# Replacing residues in a nanobody aimed at a MoaD/ThiS family protein

The starting design was a 124-residue nanobody, modelled against a MoaD/ThiS family protein from Chloroflexota. All structures and outcomes here were computed, and none was confirmed by experiment.

Target sequence: MKVSIEFFGAQRVIVKTDRIDMPITEDTTVHDVLEYIRGQYPGLHLDERMVIVTVNRQITSLDRILYPGDTVSFLPFISGG

Starting nanobody: DVQLVESGGGLVQPGGSLRLSCAYSGSSTIILIVDWYRQAPGKERELVAGIGFNYGGGADSTNYADSVKGRFTISRDSAKNTVYLQMNSLKPEDTAVYYCNALGLSEGPVDFYWGQGTQVTVSS

Backbone model:
């Protein structure tokens, strides 16, 4: 069981690709994907308060449960409020 | 429904400069990222430069392909809804159709928008 992680903007320079796969279980959430990326790419510096999380191009939350074939992205979005 | 219109392409000598413009319009879409891609004949479309919009009053984030670092600069003018690619020290291998691409938030899914492209030819 796996999901795809897509990278955009400056993320692609750090990861050196626009897509990777991550193995999942039936309990895996978007938050687990964020932690996986932090472990694999410590230079990426994703701040969960400064990204929009998406699954299959739909905005969602860190608590979203993942299913096989899902595509996950962390889109940079910086707002002063 | 974002529309992107590229302009500023043309014929230029090696070592010359061009500035490409990507004018974006659309009333309900928040632009997150604008990328410049290029495609030479018979080759895959490749990323050239990207800019991530900062709506919080700080600097936008920028990134560049290694082949253009130090020669190209991406920027934007939010008052004119335009992203620029300043291309200096142009080489024949920079010859391509240049496309702007936007990643935007709108109603429904996050989506990509493409321009029609502008030709850059670097030749003596």

Numbering runs sequentially along each chain, with no antibody scheme. The nanobody's CDR1 and CDR3 covered a hydrophobic patch formed by target F8, L75, P76 and F77. CDR2 ran alongside target F77 and I78, CDR3 reached target R57 and I59, and binder D35, Y37 and L47 gathered around target R12.

Each mutant was compared with the parent sequence, the best design up to that point. Every replacement was in the binder.

## Y55H + V110L

Y55 lay against target F77 and V110 against target L75, and they made backbone hydrogen bonds to target I78 and R57, respectively. The pair loosened the predicted hold. The mutant could not be placed reliably, and either replacement could have been responsible.

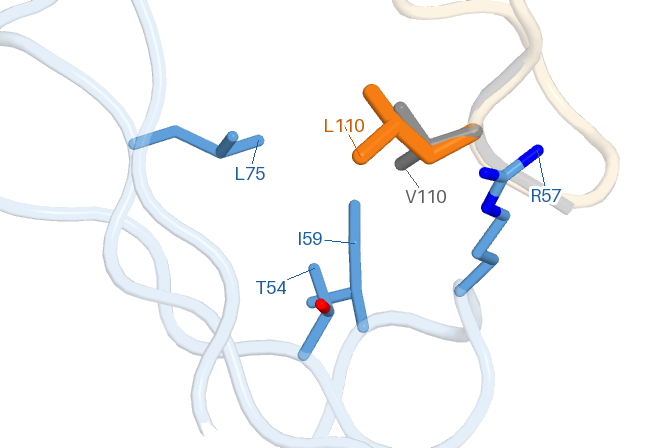
V110L near target T54, R57, I59 and L75, with the old side chain gray, the new one orange and target residues blue. In every panel, a dashed line is a polar contact in that particular model; some don't hold up in repeat predictions, and the text doesn't count them.

## G56N + L105N

G56 shared a backbone hydrogen bond with target I78, while L105 touched target I52 and I59. Introducing both asparagines lowered predicted binding and left the pose uncertain. A polar amide may have been a poor partner for the isoleucines near 105.

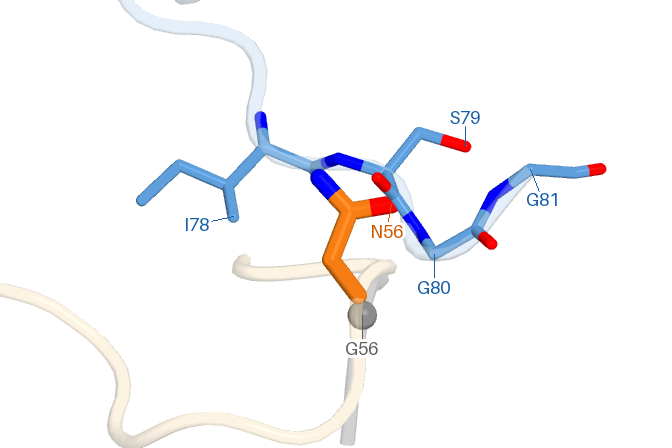
G56N, laid onto the earlier design's pose, near target I78, S79, G80 and G81.

## L105P + F112Y

L105 rested on target I52 and I59, and F112 on target F8 and R57. Computed binding decreased, with no dependable pose. Proline may have distorted CDR3, though the tyrosine's effect could not be separated out.

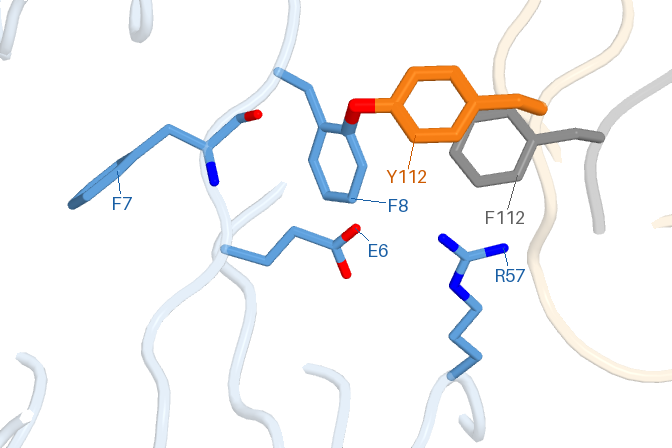
F112Y near target E6, F7, F8 and R57.

## P109T

P109 sat against target R57. Per the model, threonine probably boosted affinity, and this mutant became the parent sequence.

T109 only grazed target R57 and Q58, but binder G108 gained a backbone hydrogen bond to target I59, and V110 settled against target R57. Binder L32 lost contact with target L75. Removing proline's rigid ring likely let CDR3 line up better with the target's backbone.

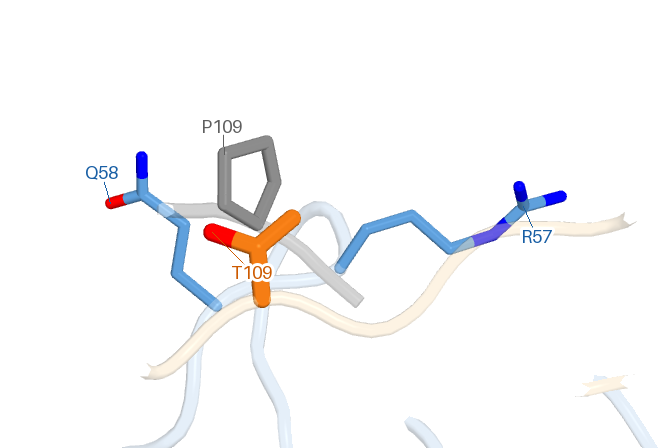
P109T beside target R57 and Q58.

## L32Q

L32 now leaned on target F77. With glutamine, the predicted grip was looser and the pose unresolved. Leucine probably suited this aromatic surface better than an amide needing hydrogen-bond partners.

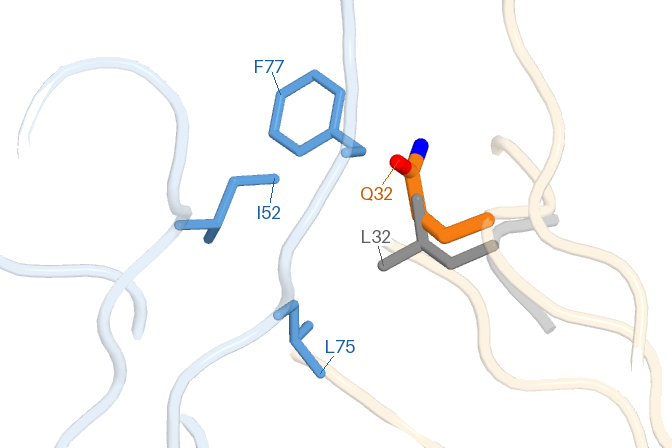
L32Q near target I52, L75 and F77.

## G108F

G108 made a backbone hydrogen bond to target I59. Introducing phenylalanine left predicted binding about the same, so the parent sequence stayed. The bond survived, and binder T109 moved against target Q58. A contact made through the backbone apparently had little use for the ring.

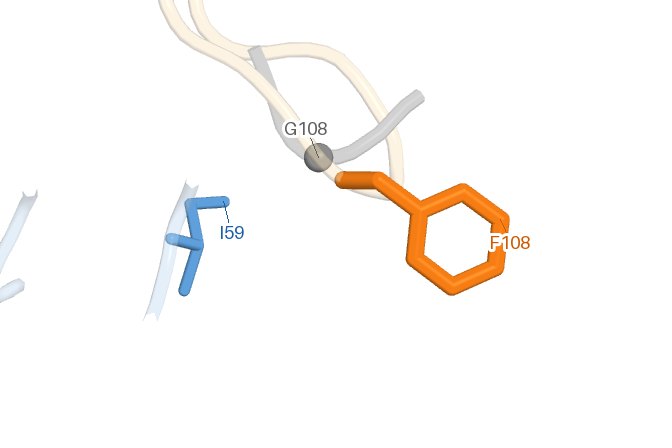
G108F beside target I59.

## G56S

G56 by now only brushed target I78, S79 and G80. Computed binding was essentially unchanged, and serine was not kept. S56 hydrogen-bonded to the backbone of target S79, but binder Y55 lost its bond to target I78 and V110 left target L75. Gain and losses may have cancelled.

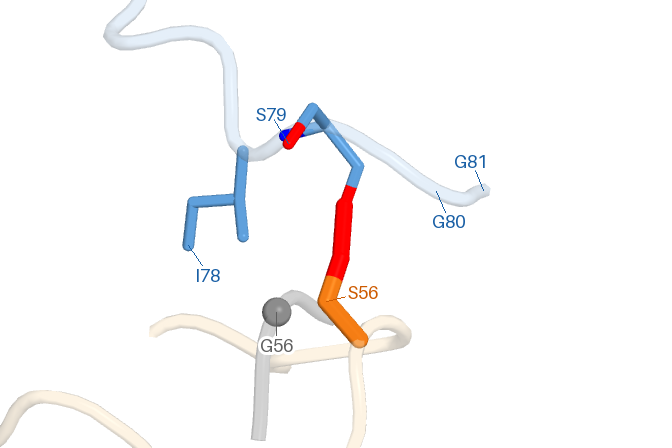
G56S near target I78, S79, G80 and G81.

## L105F + F112W

L105 touched target I59, and F112 touched target F8 and R57. In the model, this pair cut affinity sharply. No trustworthy pose emerged, although crowding from the two larger side chains was a plausible cause.

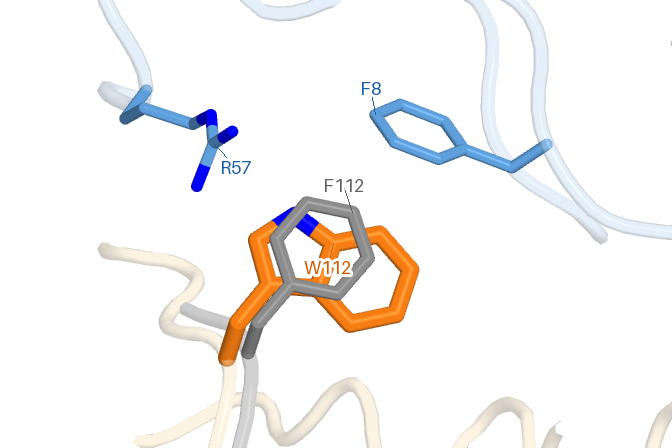
F112W near target F8 and R57.

## L32E + L105V

L32 contacted target F77, and L105 contacted target I59. The predicted hold weakened, and the placement was uncertain. Glutamate may have brought charge to a greasy surface, or valine may have fallen short of its partner.

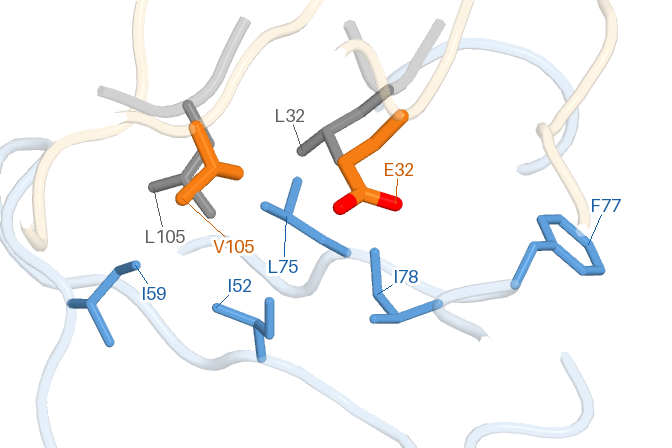
L32E + L105V near target I52, I59, L75, F77 and I78.

## I33W

I33 nestled against target F8 and G9. Introducing tryptophan greatly lowered predicted binding. The mutant found no reliable pose, perhaps because the bulky indole could not fit so close to the target's backbone.

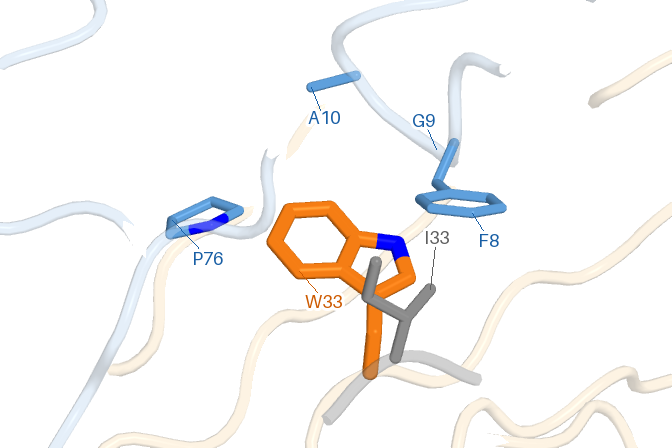
I33W near target F8, G9, A10 and P76.

## D35G + G108A

D35 formed a salt bridge with target R12, and G108 bonded to the backbone of target I59. Computed binding fell steeply, leaving the pose in doubt. Since position 108 had tolerated phenylalanine, losing the salt bridge was the likelier cause.

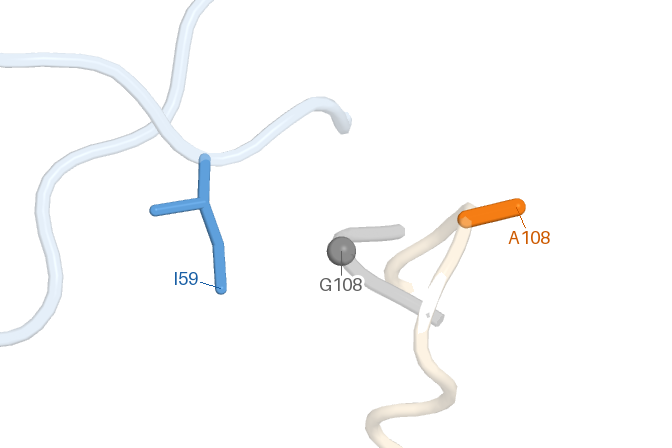
G108A, laid onto the earlier design's pose, beside target I59.

## I30T + F112D

I30 skimmed target F77, while F112 lay against target F8 and R57. The model suggested higher affinity, and both replacements joined P109T in the parent sequence.

D112 formed a salt bridge with target R57, and T30 made firmer contact with target F77. Binder Y55 reached target S79, while I33 left target G9 and V110 left target T54. Pairing the arginine with an opposite charge plausibly helped, though T30 may have contributed too.

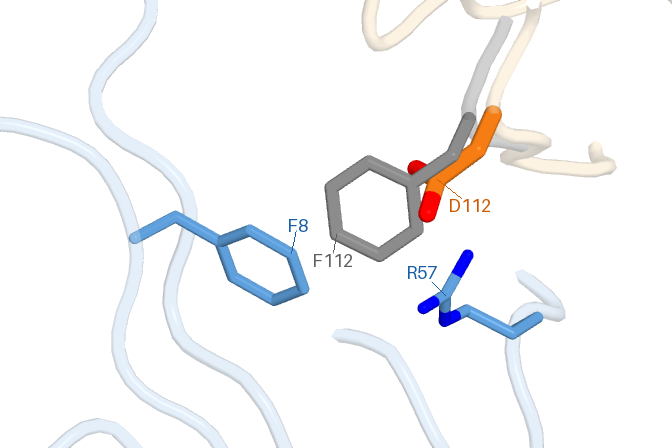
F112D near target F8 and R57.

## L32F + D111P

L32 was touching both target L75 and F77, and D111 had only a glancing contact with target R57. The predicted hold became much looser.

F32 kept only target L75, and P111 stayed marginal. Binder V110 gained target T54 and I59, but Y55 lost target F77, S79 and its backbone bond to I78. The larger ring or the stiffer CDR3 may have shifted the nanobody and pulled CDR2 away.

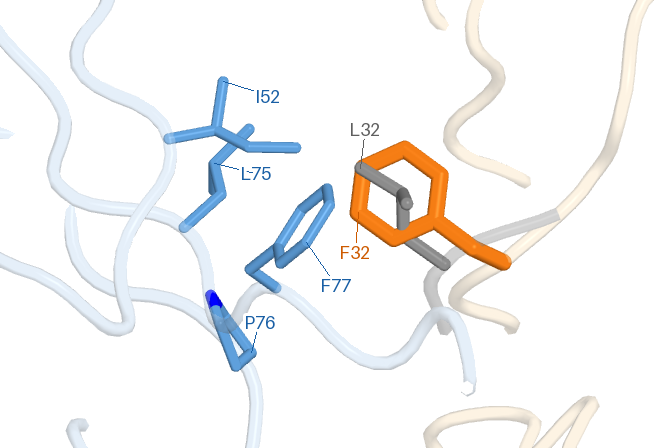
L32F near target I52, L75, P76 and F77.

## Y55N + G56T

Y55 lay along target F77 and S79, with backbone hydrogen bonds to target I78 and G80, which G56 touched only lightly along with S79. Introducing the pair lowered predicted binding. N55 made no lasting contact, and T56 merely grazed target S79. Position 55 may have needed a ring against target F77, or threonine may have bent the loop.

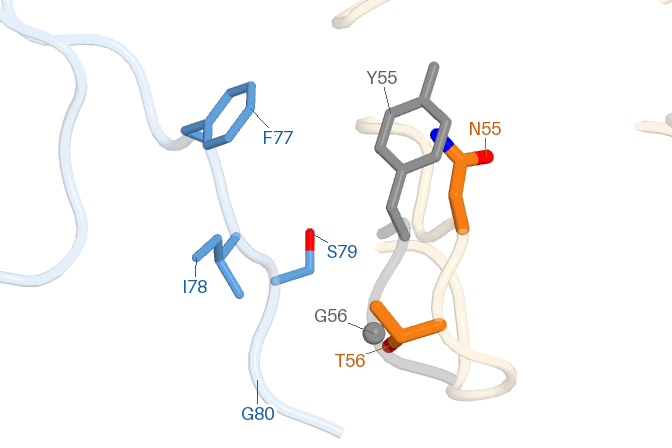
Y55N + G56T near target F77, I78, S79 and G80.

## G52D + Y55H

Binder G52 had no persistent target contact, while Y55 ran along target F77 to G80. Computed binding rose greatly, and both replacements entered the parent sequence.

D52 fitted against target G9 and P76 and hydrogen-bonded to the backbone of target A10. H55 stayed against target F77 and now made its backbone bond there. Binder N54 gained contact and a hydrogen bond with target S79, and I33 reached target P76.

Aspartate probably filled unused space, with its carboxylate accepting a bond from a backbone NH. Y55H had fared worse alongside V110L, so its value may have depended on its companions. Neither replacement was tested alone.

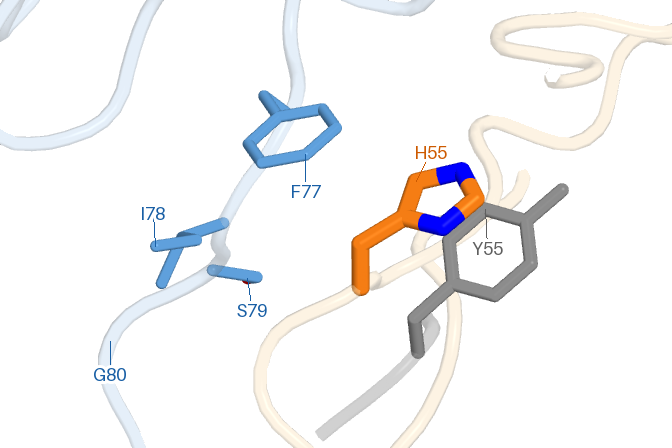
Y55H near target F77, I78, S79 and G80.

## D35E + L103V

D35 paired with target R12, and L103 spanned target F8 and L75. According to the model, affinity dropped substantially.

E35 kept the salt bridge, but V103 lost target L75. Binder L32, L47 and D52 also lost target I52, R12 and G9, respectively. Lengthening one side chain while shortening another likely upset a close fit, even with charge and hydrophobicity preserved.

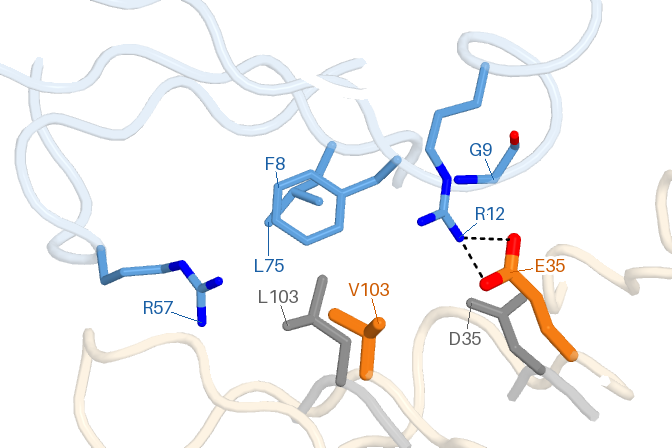
D35E + L103V near target F8, G9, R12, R57 and L75.

## D112L

D112 held a salt bridge to target R57. With leucine, the predicted grip slackened. L112 touched target F8 instead, as phenylalanine once had. This lone replacement suggested that charge pairing was worth more here than hydrophobic contact.

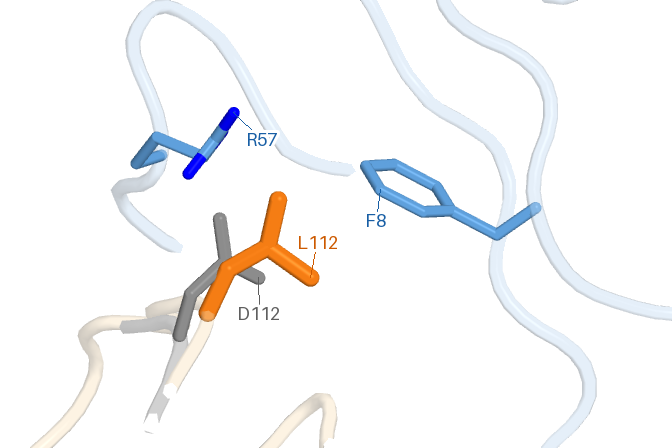
D112L near target F8 and R57.

## V110P

V110 touched target R57 and L75 and made a backbone hydrogen bond to R57. Introducing proline lowered predicted binding severely.

P110 contacted target I59 and L75, but the bond was gone, probably because proline has no backbone NH to donate. Binder H55 gained a bond to target I78 and L105 reached target I52, while L32, D52 and N54 each lost an interaction.

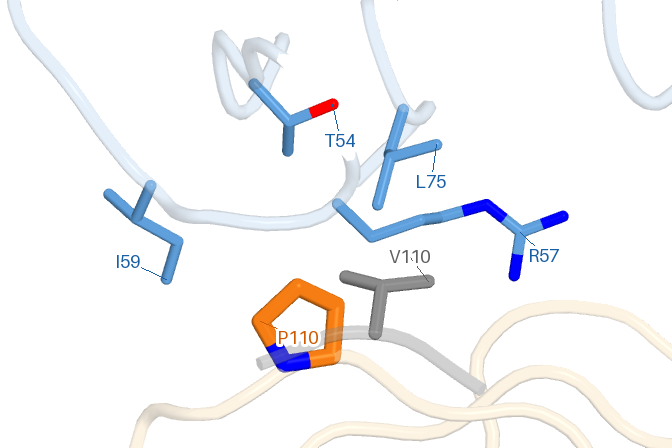
V110P near target T54, R57, I59 and L75.

## The final design

The best design carried I30T + G52D + Y55H + P109T + F112D. It was predicted to bind far better than the starting nanobody, with a confidently modelled interface.

Final nanobody: DVQLVESGGGLVQPGGSLRLSCAYSGSSTTILIVDWYRQAPGKERELVAGIDFNHGGGADSTNYADSVKGRFTISRDSAKNTVYLQMNSLKPEDTAVYYCNALGLSEGTVDDYWGQGTQVTVSS

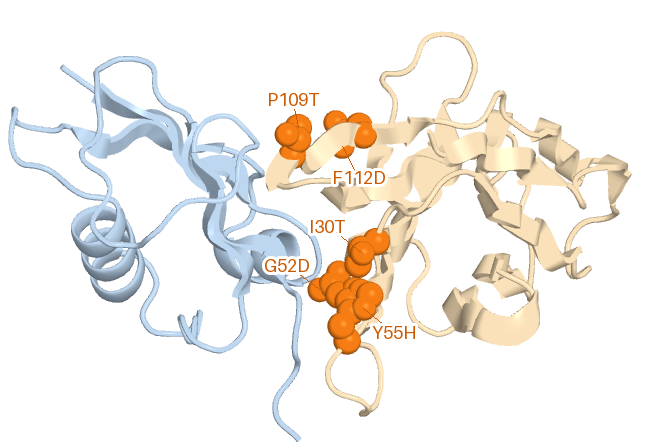
The final complex, with the target pale blue, the binder pale orange and side chains that differ from the start as orange spheres.

## What this target wants from a binder

The predictions favor medium-sized aliphatic side chains on the target's hydrophobic surface: binder L32, I33 and L103 over target F8 and L75 to F77, and L105 against target I59. Every mutant altering these positions fared worse, although most carried a second replacement.

They also favor aspartates facing the arginines, with binder D35 at target R12, supported by Y37 and L47, and D112 at target R57.

The remaining hold relies heavily on the target's backbone. In CDR2, the favored combination has D52 bonding to target A10, N54 to target S79, and H55 to target F77 while resting its ring there. In CDR3, threonine is preferred to proline at 109, apparently letting positions 108 and 110 bond to target I59 and R57.

The predictions argue against a polar residue at 32, tryptophan at 33, proline at 110 and giving up either salt bridge.